Residue replacements in an antibody Fv against a WLM domain-containing protein

The site poses a problem of mixed chemistry. Its strands and loops place aromatic and aliphatic side chains among lysines and many small polar residues, so a binder must cover nonpolar surface while satisfying the charges and hydrogen-bonding groups beside it. The target is a WLM domain-containing protein from Mortierellaceae, and the sequence may represent just one domain of it.

Target sequence: MSSTSSSLDLVSNFTCLTSKDNREEAMRLLKKVATMVRPIMKAHNWKVTTLAEFLTPGLLGMNTNRGWKIQLCLRYHNDENRFLPWEDILGTMLHELAHNIRGPHDAVFYKALDDLNDEYDKIVASGYTGEGFDAVGWCTGGDFGDEWD

Starting Fv: VH: QVQLVQSGAEVKETGESLNISCKVSGNSSTDNDVSWVRQMPGNGLEWMGRIHIDASKTNYRPSFQGHVTISADKSTSTAYLQWRSLKASDTAMYYCARDGIVENPEGNSAEGVDIWGQGTMVTVSS VL: EIVMTQSPLTLPVTPGAPASISCRSSQSLQASEDVSILDWYLQKPGQSPQLLIYLASLRLSGVPDRFSGSGSGTDFTLKISRVEAEDVGVYYCMQDIDDIDFGQGTRLEIK

Co-folded model of the target and the binder:
Amino acid sequence: MSSTSSSLDLVSNFTCLTSKDNREEAMRLLKKVATMVRPIMKAHNWKVTTLAEFLTPGLLGMNTNRGWKIQLCLRYHNDENRFLPWEDILGTMLHELAHNIRGPHDAVFYKALDDLNDEYDKIVASGYTGEGFDAVGWCTGGDFGDEWD
Amino acid sequence: QVQLVQSGAEVKETGESLNISCKVSGNSSTDNDVSWVRQMPGNGLEWMGRIHIDASKTNYRPSFQGHVTISADKSTSTAYLQWRSLKASDTAMYYCARDGIVENPEGNSAEGVDIWGQGTMVTVSS
Amino acid sequence: EIVMTQSPLTLPVTPGAPASISCRSSQSLQASEDVSILDWYLQKPGQSPQLLIYLASLRLSGVPDRFSGSGSGTDFTLKISRVEAEDVGVYYCMQDIDDIDFGQGTRLEIK
């Protein structure tokens, strides 16, 4: 039986911080991240058990046990009611996915990260917006990035 | 408050099966990972594996793979640790613990094993 | 698997004196230049373990400030500035980058 394709099927669970305001937007951002990196994750046969928000000084992301849990900072540490720019959040996700390839931050890691950035750039340049993941999805074209600054 | 409540102490014989449980009460929607930790008499802590209850996905320490089964029932928020055939060397205290996001009052968060069950003593006689 | 090695394994301390416990990992625990994924636990006699320190140096809420954690990379230290009777128990370091690995434990005793 062929499986139904879903932009969220490679991430089993999404969690946000229960102590913070605007949790609906935090959850939307996590799901947007999962949607936008899905082609990369599929190409690499990667899955994530939990994609979670966290907020820790000095740390923007973390990858536990090659995708058991990936944690992303979504907010400014000094203004937790304000979300980081989309590009920063997505960039952190690619950084954490590179840890599926290489743990230490060495030349091998940065090569892997460069390759993932290139993969993402190609995907976006081809017109991928993630909206094909449901036929009743929201507005097409230009929905990512600019409207959240 | 989230609490982990474990099933009661067990006295068993070698070769018997056993299923012990860990119920997450006060259920937090932010994290449903549960780790199992063994402590043999007079010894330190040994992580056995973890399960994400909602996804029923498990991650075993290789030395425990095949020796125990970690499972869950999402509808009751309960994790299980199971043996098909107990050995005398399985005599130990078994803890479950929440393996997830820890928040402090200042709003900082990190991964941590922060809430522990009371433990289930398993005694296996030969 | 990351091997976590603690020293000393038994630490007798006079009440009011400082204590220092070392933890060494077989692999780097660095998550960033400034952050290491290393936790400290205390198991008091007859009790479940309790988390004290996370990310090498951050105290969990309710942990007295006489406890401090430091270190990076592969070498970490837990310090107790003035040991009290209630601090008796076994201290464990723990990492969770890959599988969870605990150190062997350091048993703190009052002399």
């Amino acid at each position: 039986m062929s499986s139904t394709s879903s932009s969220l099927d490679l991430v089993s669970n999404f969690t946000c911080l229960t102590s913070k305001d605007n949790r609906e937007e935090a959850m939307r951002l996590l799901k947007k991240v999962a949607t936008m990196v899905r082609p990369i994750m599929k190409a690499h046969n990667w899955k994530v058990t939990t994609l979670a928000e966290f907020l820790t000084p000095g740390l923007l992301g973390m990858n536990t046990n090659r995708g058991w849990k990936i944690q992303l900072c979504l907010r400014y540490h000094n203004d937790e009611n304000r979300f980081l720019p989309w590009e920063d959040i997505l960039g952190t996700m690619l950084h954490e996915l590179a840890h599926n390839i290489r743990g230490p931050h060495d030349a091998v890691f940065y090569k892997a990260l460069d390759d993932l950035n290139d993969e993402y750039d190609k995907i976006v340049a081809s017109g991928y917006t993630g909206e094909g993941f449901d036929a009743v999805g929201w507005c097409t074209g230009g929905d990512f990035g600019d409207e959240w600054d | 408050q989230v609490q982990l409540v474990q099933s009661g102490a067990e006295v068993k014989e070698t070769g018997e099966s056993l299923n012990i449980s860990c119920k997450v009460s006060g259920n937090s929607s932010t994290d449903n990972d549960v780790s199992w930790v063994r402590q043999m008499p007079g010894n330190g802590l040994e992580w056995m594996g973890r399960i994400h209850i909602d996804a029923s996905k498990t991650n075993y320490r290789p030395s425990f793979q095949g020796h125990v089964t970690i499972s869950a029932d999402k509808s009751t928020s309960t994790a299980y640790l199971q043996w098909r055939s107990l050995k005398a060397s399985d005599t130990a205290m078994y803890y479950c613990a929440r393996d997830g996001i820890v928040e402090n009052p200042e709003g900082n968060s990190a991964e941590g094993v922060d809430i522990w069950g009371q433990g289930t003593m398993v005694t296996v006689s030969s | 698997e990351i091997v976590m090695t603690q020293s000393p394994l038994t630490l007798p301390v006079t009440p009011g004196a400082p204590a220092s416990i070392s933890c060494r990992s077989s692999q780097s625990l660095q998550a960033s230049e400034d952050v290491s994924i290393l936790d400290w636990y205390l198991q008091k006699p007859g009790q479940s373990p309790q988390l004290l320190i996370y990310l090498a140096s951050l105290r969990l809420s309710g942990v007295p400030d006489r406890f401090s954690g430091s270190g990076s990379g592969t070498d970490f230290t837990l310090k107790i500035s003035r040991v009290e009777a209630e601090d008796v128990g076994v201290y464990y370091c723990m990492q969770d980058i890959d599988d969870i690995d605990f150190g062997q434990g350091t048993r703190l005793e009052i002399k």

Residues are numbered sequentially along each chain rather than by an antibody scheme. Binder residues are marked heavy or light, and all others belong to the target. Every structure and effect described here comes from computational prediction rather than measurement.

In the starting design, the heavy chain surrounds Trp68 and pairs with Lys69, its CDR-H3 loop meets Leu55 to Pro57, and the light chain covers Leu59 and Met62. Each trial modifies the best design so far and is compared with it.

Trial 1. Heavy K57R replaces a CDR-H2 lysine that hydrogen-bonds to Ser12 and packs against Trp68. Predicted binding is stronger, and the replacement is kept. The arginine preserves those contacts, hydrogen-bonds to Thr49, and lies against Thr49 and Lys47. Its broad guanidinium group probably offers enough extra contact to outweigh the nearby positive charge of Lys47. Elsewhere, heavy Asp31 gains packing with Thr50, while heavy Asp33 loses its salt bridge to Lys69.

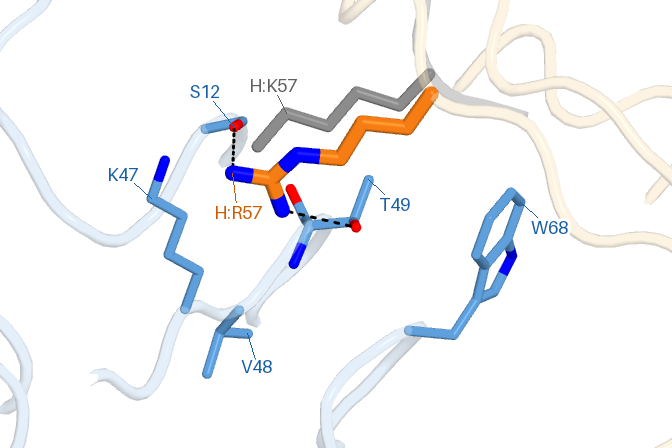
Heavy K57R with Ser12, Lys47, Thr49 and Trp68, showing the old side chain in gray, the new one in orange and target residues in blue. Each close-up shows one of several predicted models, with close polar atoms joined by dashes; the discussion ignores those that don't recur across predictions.

Trial 2. Heavy T30R changes a CDR-H1 threonine that only grazes Thr15. Predicted affinity decreases. The arginine also just grazes Thr15, so the contacts do not explain the decline.

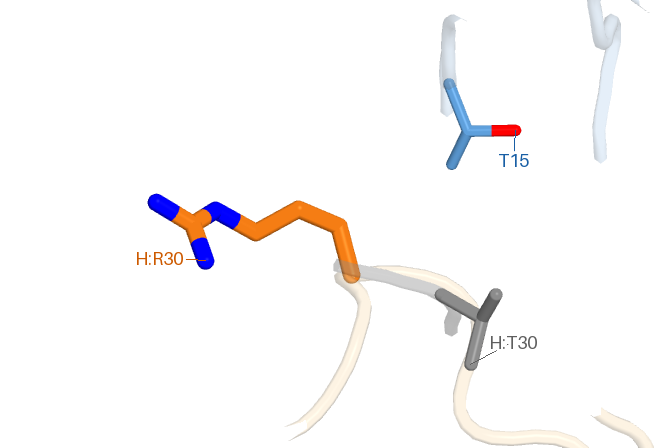
Heavy T30R beside Thr15.

Trial 3. Heavy G107Q and heavy S109Y both enlarge CDR-H3 residues. The glycine has no consistent target contact, and the serine lightly touches Leu55 and Thr56. The variant is a much poorer predicted binder. It has no reliable placement on the target, perhaps because the added bulk disturbs the loop, but the two effects cannot be separated.

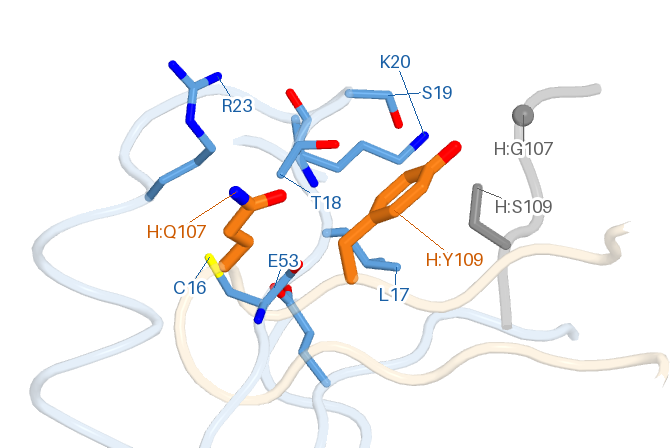
Heavy G107Q and S109Y overlaid on the earlier pose, near Cys16 to Lys20 and Glu53.

Trial 4. Heavy T58I alters a CDR-H2 residue at the edge of Trp68, and light L58V alters a CDR-L2 residue at the edge of Pro57. Predicted binding is far weaker. The complex no longer has a well-defined arrangement, which such marginal original contacts do not account for.

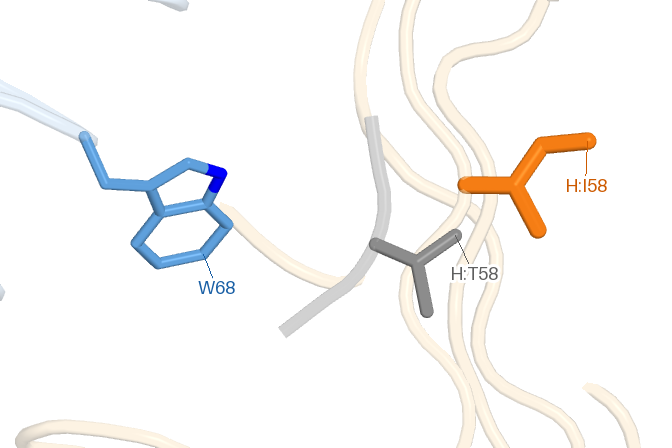
Heavy T58I beside Trp68.

Trial 5. Heavy S109Y, at the serine bordering Leu55 and Thr56, is now paired with heavy E111D, which shortens a CDR-H3 glutamate that forms a salt bridge with Lys69. The pair is expected to hurt binding. The tyrosine's backbone hydrogen-bonds to Thr56, but the aspartate makes no lasting contact, possibly for lack of reach. Heavy Asp31 also loses its Thr50 packing, and heavy Arg57 its bond to Thr49.

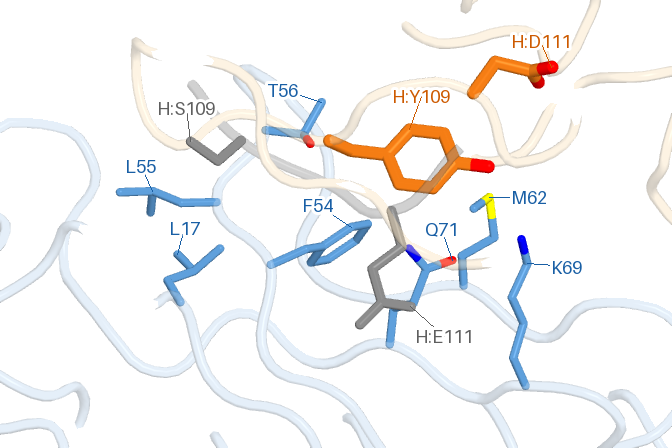
Heavy S109Y and E111D with Leu55, Thr56, Lys69 and Gln71.

Trial 6. Heavy S109N alone puts a slightly larger polar residue at the same position by Leu55 and Thr56. Predicted affinity decreases sharply. No dependable binding orientation emerges. The serine's sparse contacts suggest that its role may lie in shaping the loop.

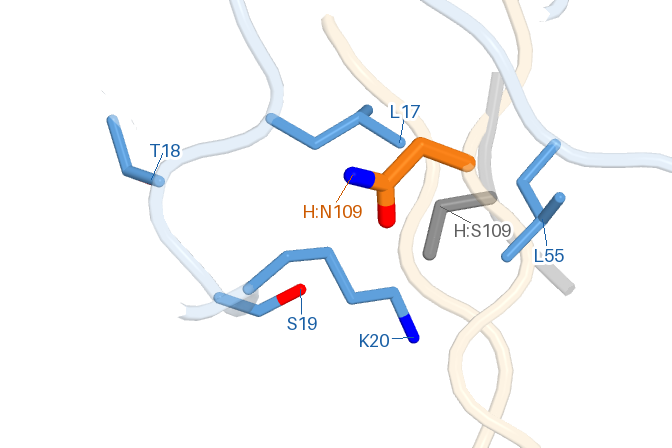
Heavy S109N overlaid on the earlier pose, near Leu17 to Lys20 and Leu55.

Trial 7. Heavy D31N neutralizes a CDR-H1 aspartate that hydrogen-bonds to and packs against Thr50, while heavy A110W enlarges a CDR-H3 alanine that scarcely reaches Thr56. The variant is predicted to bind more tightly, and both replacements are carried forward. The asparagine retains only the packing, whereas the tryptophan rests against Phe54, Leu59, Met62 and Gln71. Heavy Ile101 now packs on Leu17, and the backbones of heavy Ser109 and heavy Glu111 bond to Thr56 and Lys69, respectively. An indole ring plausibly suits this mostly nonpolar patch, although the trial does not isolate its effect.

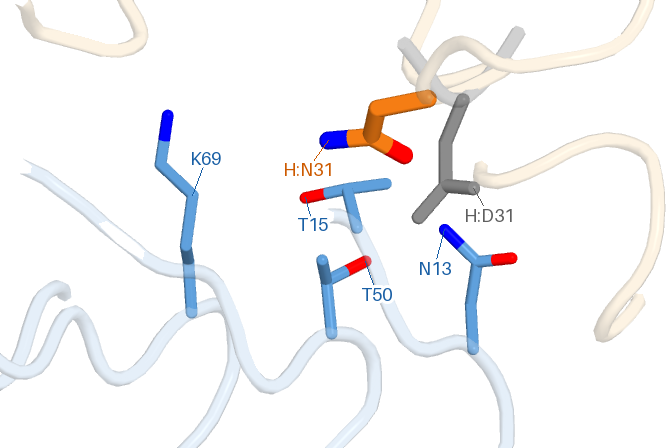
Heavy D31N with Asn13, Thr15, Thr50 and Lys69.

Trial 8. Light V35L lengthens a CDR-L1 valine that sits against Gly58 and Leu59. Predicted binding is much weaker. The leucine touches only Leu59, and the Fv shifts on the target. Heavy Asp99 and heavy Glu103 lose their respective salt bridges to Lys69 and Lys20, and heavy Ile101 leaves Leu17. The compact valine seems to provide a close fit on which distant contacts depend.

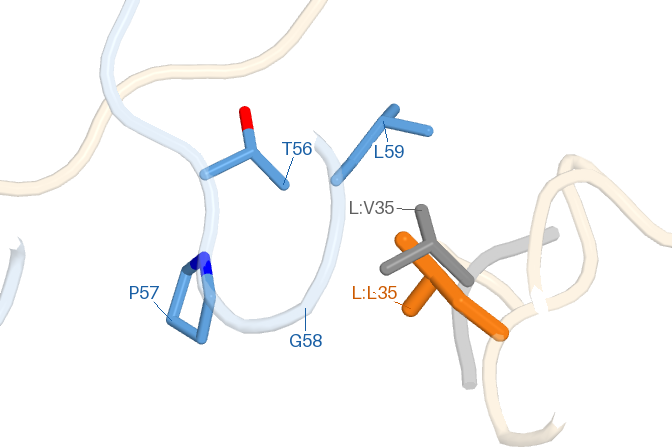
Light V35L beside the loop from Thr56 to Leu59.

Trial 9. Light D96H replaces a CDR-L3 aspartate in marginal contact with Thr64. The result is a poorer predicted binder. The histidine merely brushes Met62 and Thr64, while heavy Asn31 loses its Thr50 packing and heavy Glu111 its hydrogen bonds to Thr15 and Lys69. The effect may be indirect, since the local contacts change little.

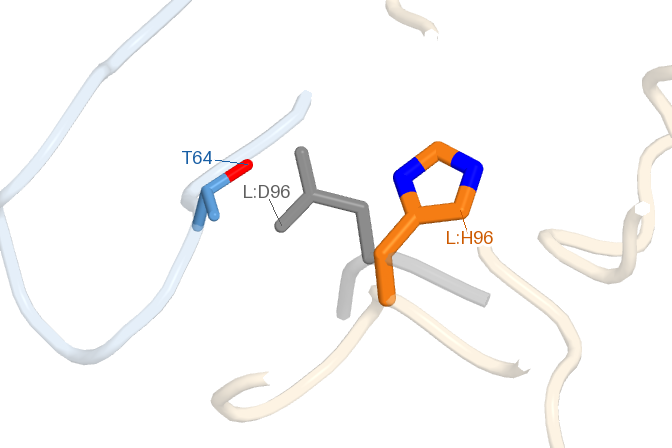
Light D96H beside Thr64.

Trial 10. Heavy G112T adds a side chain at a CDR-H3 position with no regular target contact, and light V35W replaces the valine on Gly58 and Leu59. Predicted affinity decreases greatly. The threonine hardly reaches Lys69. The tryptophan packs against Thr56 and Leu59 and bonds to the Pro57 backbone but, like leucine, gives up Gly58. Contacts also disappear between light Ala31 and Leu59, heavy Arg57 and Thr49, and heavy Glu111 and Thr15. Excess bulk at light position 35 would fit both trials there, though the threonine may contribute.

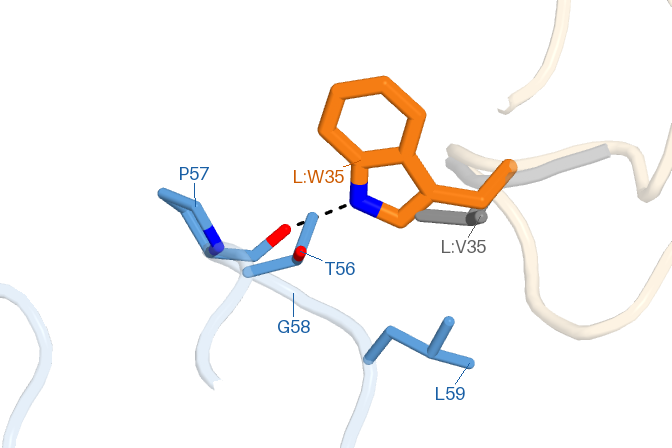
Light V35W beside the loop from Thr56 to Leu59.

Trial 11. Heavy D33S changes a CDR-H1 aspartate that hydrogen-bonds to and packs against Trp68, and heavy I101E changes the CDR-H3 isoleucine on Leu17. The pair is expected to help binding and is retained. The serine keeps the hydrogen bond without the packing. The glutamate packs against Leu17 and Thr18 and bonds to both the backbone and side chains of Thr18 and Ser19, although heavy Glu111 loses its Thr15 bond and Lys69 salt bridge. A carboxylate is a natural partner for this loop's amides and hydroxyls, but neither replacement is tested alone.

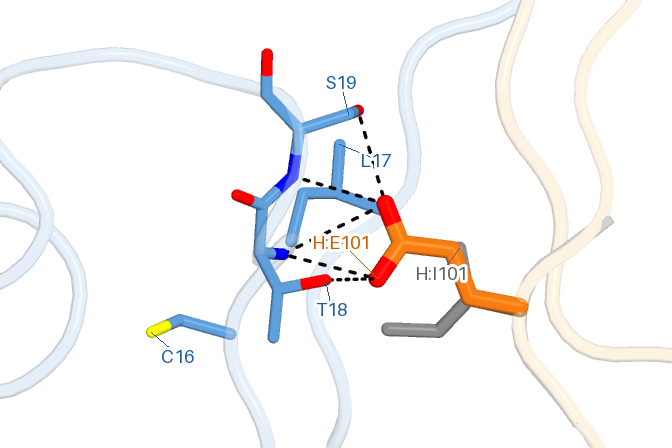
Heavy I101E with Cys16, Leu17, Thr18 and Ser19.

Trial 12. Heavy W110L removes the ring lying on Phe54, Leu59, Met62 and Gln71. Light D98Y replaces a CDR-L3 aspartate that packs against Asn65 and shares backbone hydrogen bonds with it. The variant is predicted to bind far more weakly. The leucine finds no stable contact, and the tyrosine only skims Asn65 and Gly103. Heavy Asn31 also leaves Thr50, and heavy Glu101 loses its Leu17 packing. Losing a nonpolar and a polar anchor together probably explains the large decline.

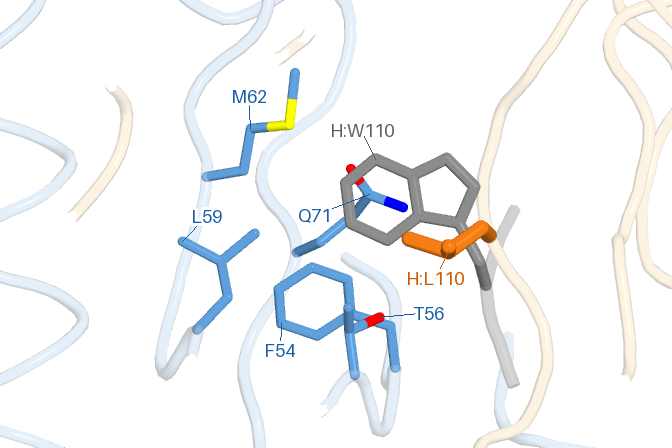
Heavy W110L with Phe54, Leu59, Met62 and Gln71.

Trial 13. Heavy S109W replaces the serine, which now packs against Leu17 and uses its backbone to bond to Leu55 and Thr56. This is expected to hurt binding severely. The Fv cannot be placed with confidence, consistent with a closely fitted loop that accommodates larger residues poorly.

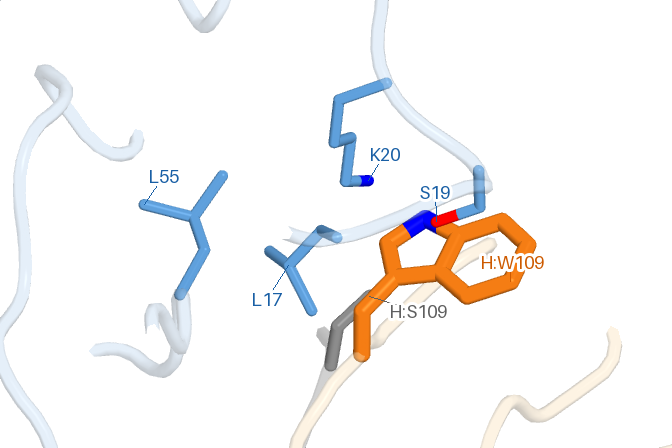
Heavy S109W overlaid on the earlier pose, near Leu17, Ser19, Lys20 and Leu55.

Trial 14. Heavy W110A restores the original alanine in place of the tryptophan on Phe54, Leu59, Met62 and Gln71. Predicted binding is weaker. The alanine reaches only Phe54. Heavy Glu111 regains its bond to Thr15, but its backbone bond to Lys69 is lost, as are the bonds from heavy Ser109 to Thr56 and heavy Glu103 to Ser19. This single reversal isolates the tryptophan's contribution, which probably combines covering the patch with steadying CDR-H3.

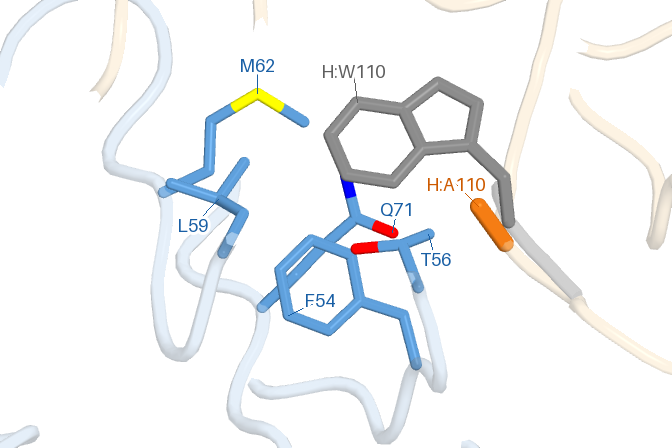
Heavy W110A with Phe54, Leu59, Met62 and Gln71.

Trial 15. Heavy R50S shortens a CDR-H2 arginine lying against Trp68, and heavy S109E puts a charge at the serine that meets Leu17, Leu55 and Thr56. Predicted affinity falls steeply. The docking is too uncertain to assign contacts. Lost packing on Trp68, disruption of CDR-H3, or both could be responsible.

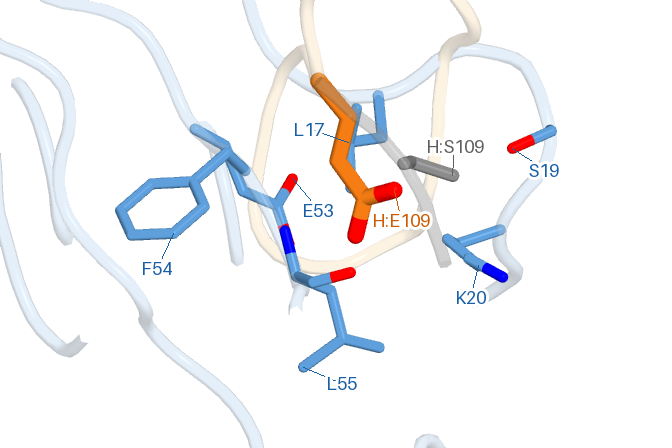
Heavy S109E overlaid on the earlier pose, near Leu17, Lys20, Glu53 and Leu55.

Trial 16. Heavy N59R replaces a CDR-H2 asparagine that bonds to Asn65 and packs against Trp68, while heavy E101Y replaces the glutamate engaging Leu17, Thr18 and Ser19. The combination is a far poorer predicted binder. No convincing complex is obtained, and either replacement could be disrupting hydrogen bonds.

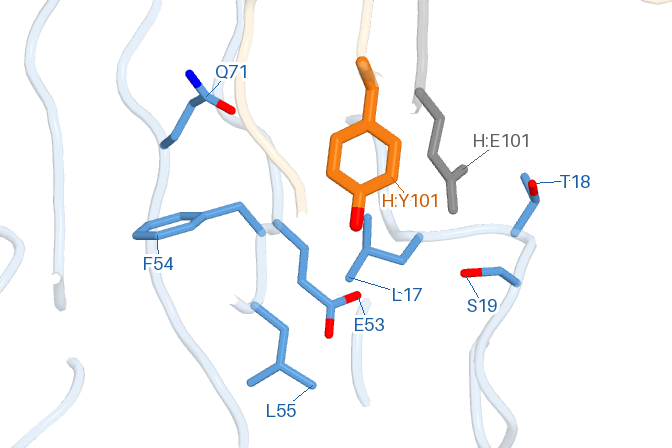
Heavy E101Y overlaid on the earlier pose, near Leu17, Thr18, Ser19 and Glu53.

Trial 17. Heavy E101Y is tested alone, again removing the glutamate from Leu17, Thr18 and Ser19. Predicted binding is much weaker. The Fv again lacks a reliable position, so this replacement suffices for such a loss and the effect of heavy N59R remains unknown. A rigid phenol probably cannot reproduce the carboxylate's bonding to the loop.

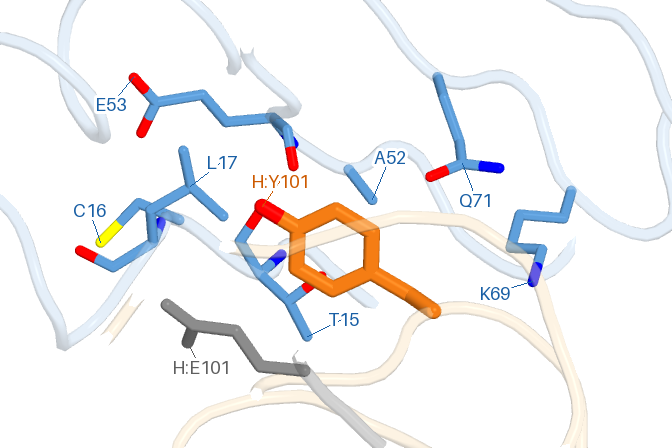
Heavy E101Y overlaid on the earlier pose, near Thr15, Cys16, Leu17 and Glu53.

The best design overall comes from trial 11 and carries heavy D31N, D33S, K57R, I101E and A110W, with the light chain unchanged. It is predicted to bind far more tightly than the starting design, through a confidently modelled interface.

Final Fv: VH: QVQLVQSGAEVKETGESLNISCKVSGNSSTNNSVSWVRQMPGNGLEWMGRIHIDASRTNYRPSFQGHVTISADKSTSTAYLQWRSLKASDTAMYYCARDGEVENPEGNSWEGVDIWGQGTMVTVSS VL: EIVMTQSPLTLPVTPGAPASISCRSSQSLQASEDVSILDWYLQKPGQSPQLLIYLASLRLSGVPDRFSGSGSGTDFTLKISRVEAEDVGVYYCMQDIDDIDFGQGTRLEIK

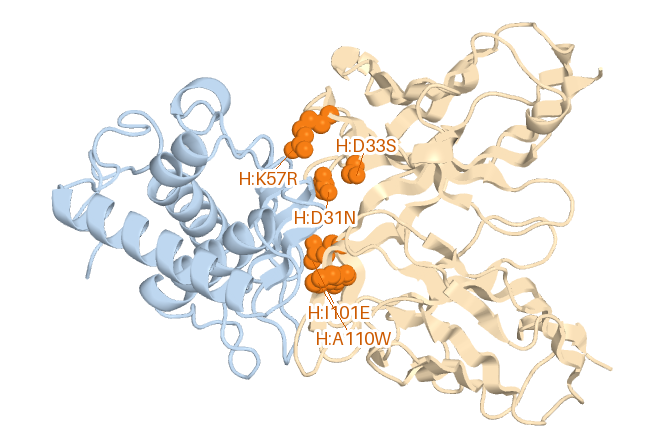
The final complex, with the target in pale blue, the binder in pale orange and side chains that differ from the start as orange spheres.

The predictions favor a large aromatic residue at heavy 110 to cover Phe54, Leu59 and Met62, glutamate at heavy 101 for the Thr18–Ser19 loop, and arginine at heavy 57 to reach Thr49. Two positions favor their original small residues: serine at heavy 109, whose backbone bonds to Leu55 and Thr56, and valine at light 35, against Gly58 and Leu59.

The modelled interface also rests on heavy Arg50, His52 and Asn59 around Trp68, on heavy Asp99 and Glu103 opposite Lys69 and Lys20, and on light Ile97 and Asp98 at Asn65, although none of these is tested individually. The predictions argue against enlarging heavy 109 or light 35, shrinking heavy 110, or putting tyrosine at heavy 101. They give no support to adding bulk at peripheral positions such as heavy 30 and light 96, where it brings no firm contact.